Biochemist: The target is a PD(D/E)XK endonuclease domain-containing protein from Alphaproteobacteria: MNAIDATTVTGAAGEHLVMSRLLSRGYIAALAPQGVPNFDIVVTSVEGTQLCAFQVKTRWAKGSDGGWHMRQKHEDLQNPRIFYCFVDLGKDASAVPVVHVIPSQIVAEAIRSSHQTWLSNPGAHGHVRKDSNVRRLLPDYTRLMGQDTPYKAGWLDRYRENWDQIATVTRPVPQLEEQG

The starting design is a 73-residue minibinder: SAKMELFAQLAEIFIAQYKIIKKEKGMNDEEVKEAFEKALRKKMKKAGFTKEEEEKLLKYFRREFDKYVKENQ

Predicted starting complex, target first:
Amino acid sequence: MNAIDATTVTGAAGEHLVMSRLLSRGYIAALAPQGVPNFDIVVTSVEGTQLCAFQVKTRWAKGSDGGWHMRQKHEDLQNPRIFYCFVDLGKDASAVPVVHVIPSQIVAEAIRSSHQTWLSNPGAHGHVRKDSNVRRLLPDYTRLMGQDTPYKAGWLDRYRENWDQIATVTRPVPQLEEQG
Amino acid sequence: SAKMELFAQLAEIFIAQYKIIKKEKGMNDEEVKEAFEKALRKKMKKAGFTKEEEEKLLKYFRREFDKYVKENQ
């Protein structure tokens, strides 16, 4: 299986996991069709008056550095109705997946500031680092940004399964309504 | 109306992708604007908007797009 096929299947697994999390919590969610622009999932309120959108980034724990691959373009995506889900499927299919729900502004700030720090820290004896479009969303940036960073070990914990964030912009189906 | 409120929000999250789409597709501002209009119009037709409702939403979109582009040059 080549890397493109494995990445596509991994992404689909994460998207369906996020769909399951949203639907089980009363959110009206749908996978978005391909197009311009493109989001992975859209959530609407039952009244049809509110929406938010999600980008899903998925990884397996195998052979990984603990983070998710991102690109420079993701620094430019910031809106209070846009969220990321960072999915860690674990080592294999028997693992319990972990999902972090993060506002797009937080993600943009984390990857922008960490990249700026990386770029401004020359290698040993003055090596100038060359800019690139590669970004990483890491669960721990202390190696790069120092112990005083807001993005130190554990910084993702507040976003773990934190679906209540989206209720402030897109209300779920009330759980006390009678079924018709 | 409820669908007008929903689609105004959809237009705003489309606009949030302006810089991404411009870079990703190598489009100029007018090309991005036209691509977003086409996508919005397609979704509005599927949602049962009248032509009058479509033009109202697109007028709102164009105003907000131009404002956003000016503020983010």

How does it sit on the target?

Structural biologist: Mostly along helix 1. Binder Q9 hydrogen-bonds to target R81 and the backbone of T49 and L51, binder I13 rests against target F39 and I82, and binder K23 and E24 form salt bridges with target D76 and K73. From helix 2, F36 meets the target loop at V36 and P37. These structures and all the effects we discuss are computed, not measured.

Biochemist: Can the K56V candidate out-bind the starting design?

Structural biologist: No, it is predicted to tie. Neither lysine nor valine holds a contact with the target from this helix 3 position, so the starting design remains our baseline.

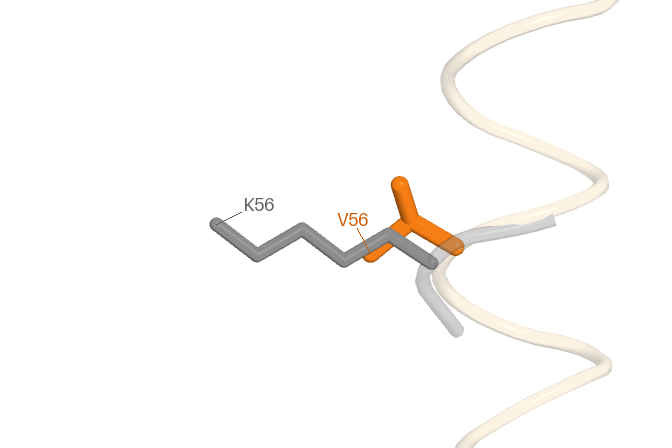
Binder mutation K56V, with the old side chain gray and the new one orange; target residues, blue in close-ups, are too distant to appear. In every panel, a dashed line is a polar contact in that particular model; the description keeps to bonds found in a majority of the models.

Biochemist: Would L57F help or hurt the interaction?

Structural biologist: Hurt, by prediction, so L57 stays. Neither side chain engages the target from helix 3. Binder E12 gains a hydrogen bond to target N79 and binder L6 loses target Q50, but that doesn't clearly explain the decline.

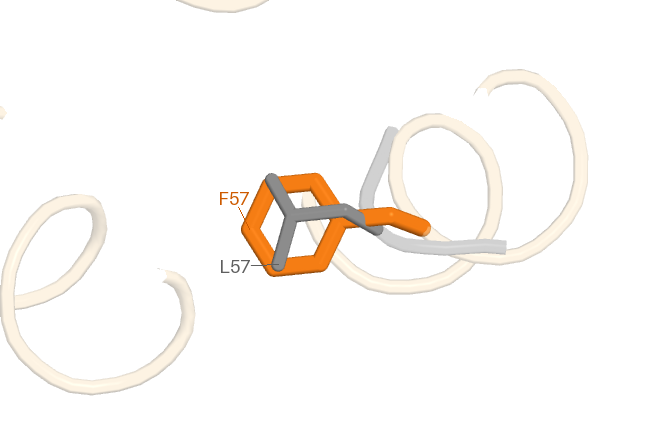
Binder mutation L57F, with no target residue near enough to show.

Biochemist: Does Q17Y make this a weaker binder?

Structural biologist: Not weaker; it is predicted to be stronger, and becomes the baseline. In helix 1, glutamine lies against target P37 and F39. Tyrosine keeps both, reaches L77 and I82, and hydrogen-bonds to Q55. Its ring probably fills this largely hydrophobic patch better. Binder I13 also picks up target C52 and A53.

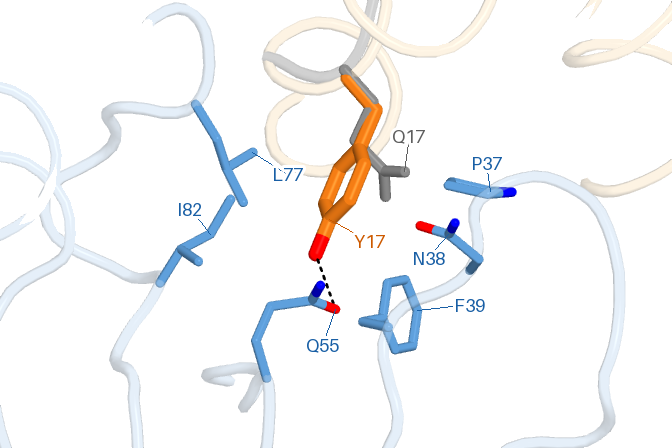
Binder mutation Q17Y among target P37, N38, F39, Q55, L77 and I82.

Biochemist: Can A39E out-bind that baseline?

Structural biologist: No, the prediction is a tie, and the baseline stands. From helix 2, alanine only grazes target V36, and glutamate merely brushes G35 and V36.

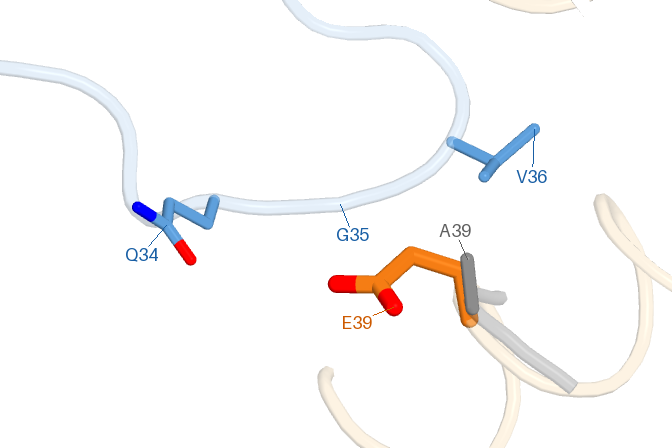
Binder mutation A39E near target Q34, G35 and V36.

Biochemist: Would E5I help or hurt?

Structural biologist: Neither, really, as modelled, so it isn't adopted here. Early in helix 1, both glutamate and isoleucine scarcely reach target T49, which may leave a hydrophobic side chain little to gain.

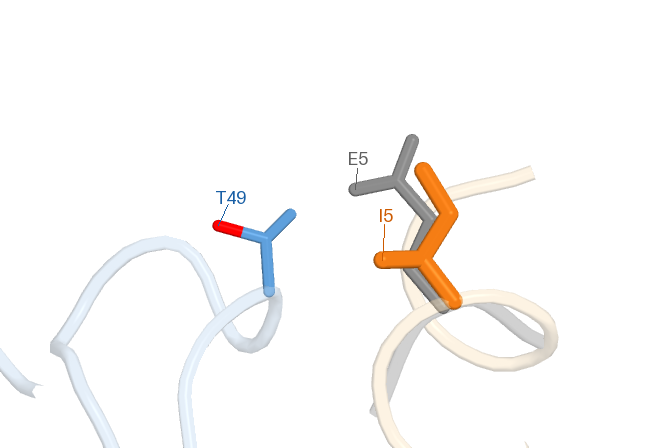
Binder mutation E5I near target T49.

Biochemist: Could you tell me whether F36M weakens binding?

Structural biologist: It is predicted to be no weaker, just equivalent. Phenylalanine in helix 2 leans on target V36 and P37, whereas methionine just skims V36. The ring's contacts therefore seem dispensable in this baseline, though F36 stays.

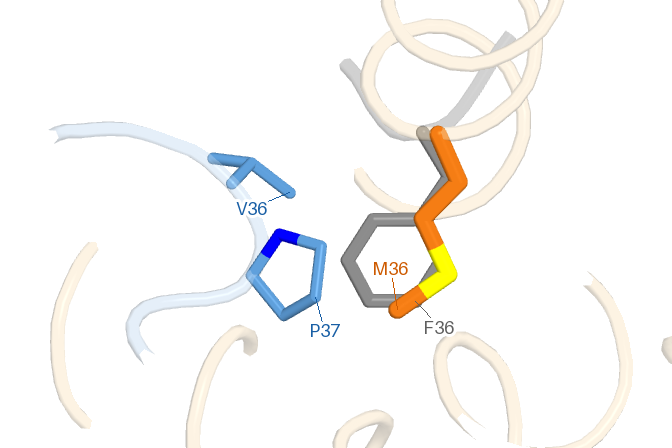
Binder mutation F36M beside target V36 and P37.

Biochemist: Can a candidate combining I21W and A39E out-bind the baseline?

Structural biologist: Yes, it is predicted to, and both mutations carry forward. In helix 1, isoleucine meets only target V36, while tryptophan covers V36 and P37. Binder position 39 goes from grazing target V36 to resting against it. A broad ring plausibly suits this nonpolar stretch of loop. A39E alone ties, but without a candidate carrying only I21W, we can't tell whether tryptophan needs its partner.

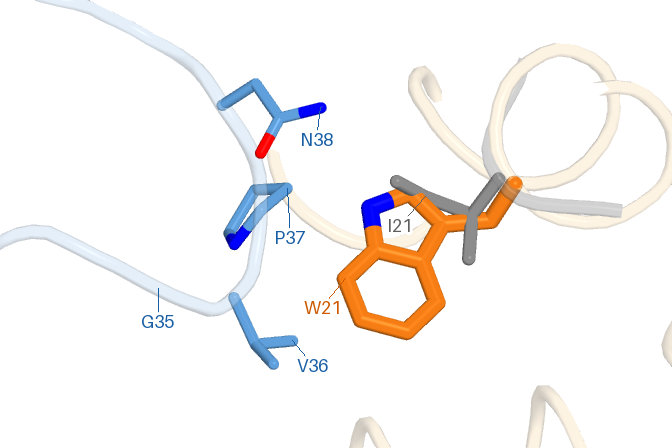
Binder mutation I21W beside target G35, V36, P37 and N38.

Biochemist: Would K59R help or hurt?

Structural biologist: Neither, in the prediction, so K59 remains. The swap preserves a positive charge on helix 3, and neither residue makes lasting contact with the target.

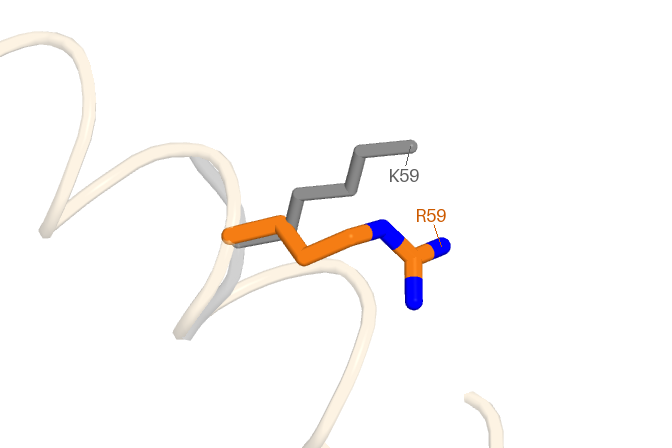
Binder mutation K59R, with no target residue close enough to draw.

Biochemist: Does E5I weaken the current baseline?

Structural biologist: No, predicted binding is stronger, and the mutation is kept. Glutamate skims target T49, while isoleucine skims P174 and L176 in the target's C-terminal tail. Binder M4 gains target L176, and binder A8 and Q9 gain P174, as binder L6 leaves target G48, Q50 and L51. The benefit may come from this shift toward the tail. Given the earlier tie, the effect apparently depends on the surrounding sequence.

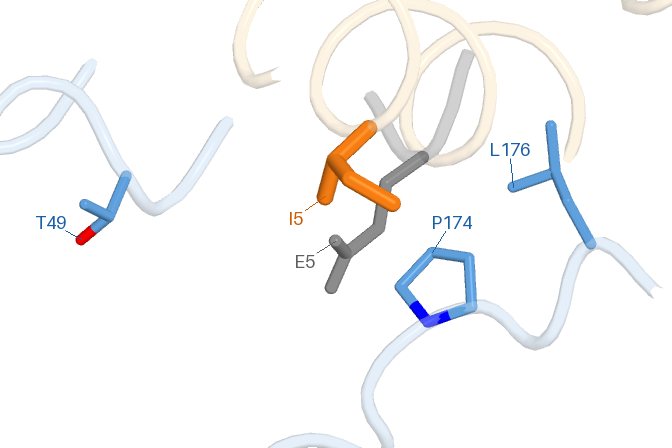
Binder mutation E5I with target T49, P174 and L176.

Biochemist: Can E39I out-bind this new baseline?

Structural biologist: No, it is predicted to fall far short, so E39 stays. Both residues touch target V36 from helix 2. Among other shifts, binder F14 loses target V36, but the contacts don't account for so large a drop.

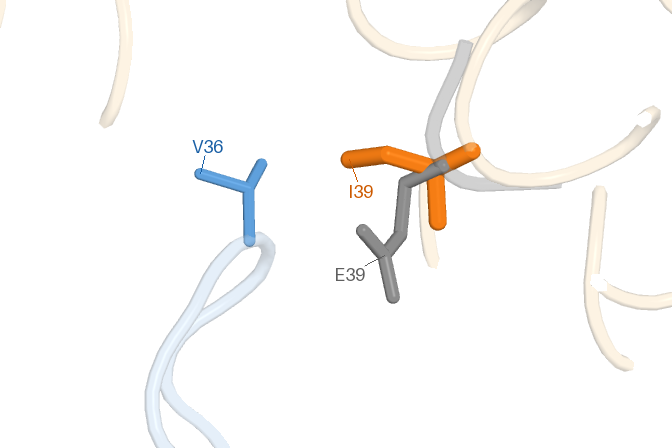
Binder mutation E39I beside target V36.

Biochemist: Would R63F help or hurt?

Structural biologist: Hurt, according to the prediction, and it is dropped. Arginine in helix 3 hydrogen-bonds to the backbone of target Q175. A phenylalanine side chain cannot, and finds no stable contact. Binder M4 and A8 also lose target L176 and P174, suggesting that arginine helps hold the tail.

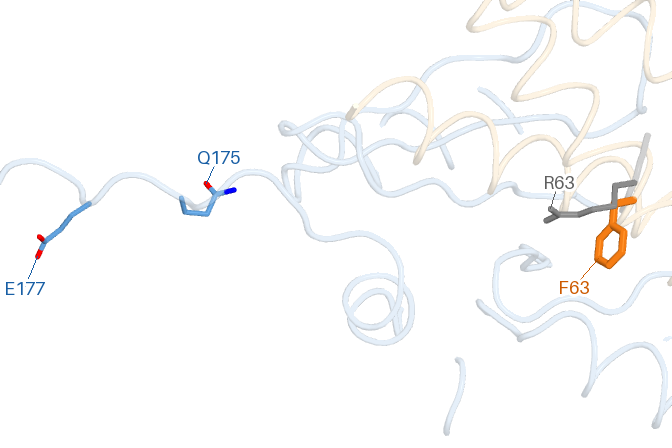
Binder mutation R63F near target Q175 and E177.

Biochemist: Does Y17Q make the binder weaker?

Structural biologist: Yes, much weaker in the prediction, so tyrosine remains. Glutamine keeps target P37 and F39 and adds hydrogen bonds to N38 and the P37 backbone, yet gives up L77 and I82. Tyrosine has no bond to target Q55 in this baseline, so its advantage probably lies in hydrophobic packing.

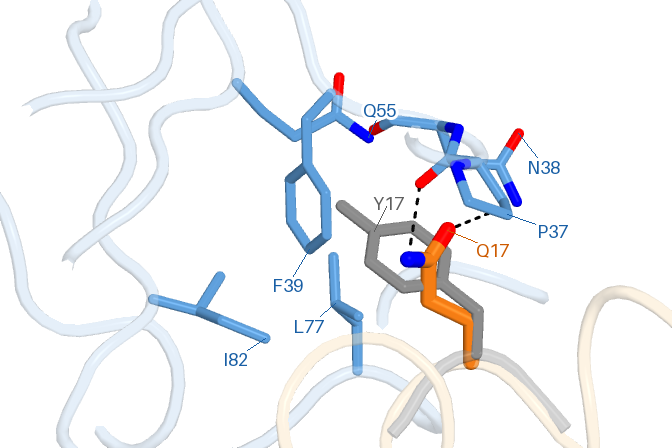
Binder mutation Y17Q among target P37, N38, F39, Q55, L77 and I82.

Biochemist: Can the F36Y candidate out-bind the baseline?

Structural biologist: No, its computed binding is far poorer, and F36 is retained. Either ring meets target V36, but binder Q9 loses target P174, and binder Y60 and R63 lose Q175. Since methionine is tolerated in an earlier baseline, the trouble may be accommodating the polar hydroxyl.

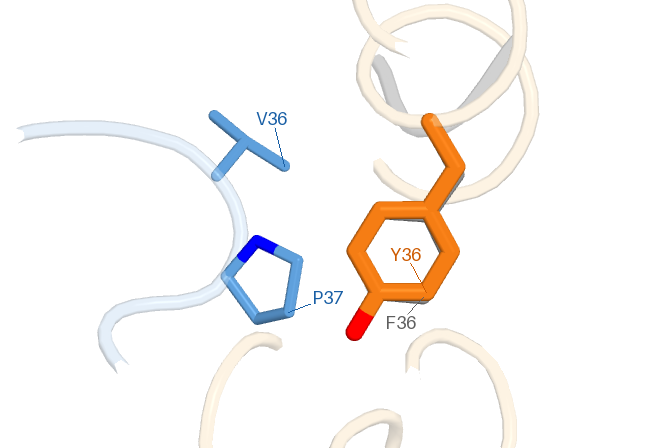
Binder mutation F36Y beside target V36 and P37.

Biochemist: Would K23N help or hurt?

Structural biologist: It is expected to hurt, so lysine stays. K23 in helix 1 forms a salt bridge with target D76, while the shorter, neutral asparagine holds no target contact. Losing that charge pair is a likely cause, although binder M4 and A8 also let go of the target's tail.

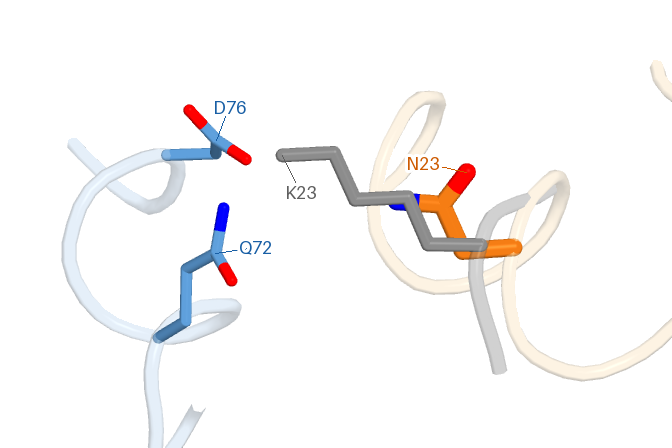
Binder mutation K23N near target Q72 and D76.

Biochemist: Do A8I and R63M together make a weaker binder?

Structural biologist: Yes, weaker as modelled, and neither is kept. In helix 1, isoleucine extends alanine's contact with target P174 to V173 and L176, but methionine loses arginine's bond to the target Q175 backbone. That echoes R63F, although this candidate can't separate the two mutations.

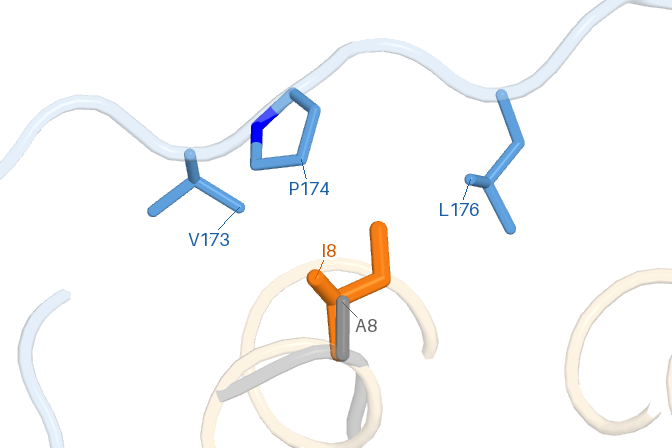
Binder mutation A8I beside target V173, P174 and L176.

Biochemist: Which design is best overall?

Structural biologist: The one carrying E5I, Q17Y, I21W and A39E. It has a confidently modelled interface and is predicted to bind far better than the start: SAKMILFAQLAEIFIAYYKIWKKEKGMNDEEVKEAFEKELRKKMKKAGFTKEEEEKLLKYFRREFDKYVKENQ

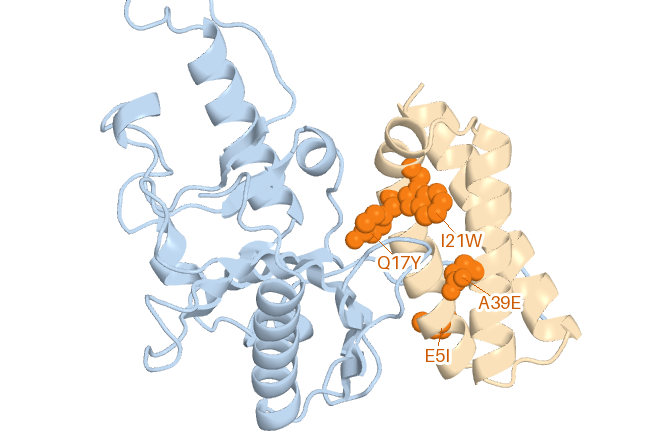
The final complex, with the target pale blue, the binder pale orange and side chains that differ from the start as orange spheres.

Biochemist: So what does this target want from a binder?

Structural biologist: The predictions favor a helix 1 with a hydrophobic middle: tyrosine at 17 against target P37, F39, L77 and I82, and tryptophan at 21 over target V36 and P37, accompanied by glutamate at 39 in helix 2. Binder Q9 supplies hydrogen bonds and I13 nonpolar packing, though no candidate varies them.

Around that core, they favor lysine at 23 for target D76, arginine at 63 for the target Q175 backbone and, once W21 and E39 are present, isoleucine at 5. They disfavor glutamine at 17, tyrosine at 36 and isoleucine at 39 most strongly, and also phenylalanine at 57, asparagine at 23 and a nonpolar replacement at 63.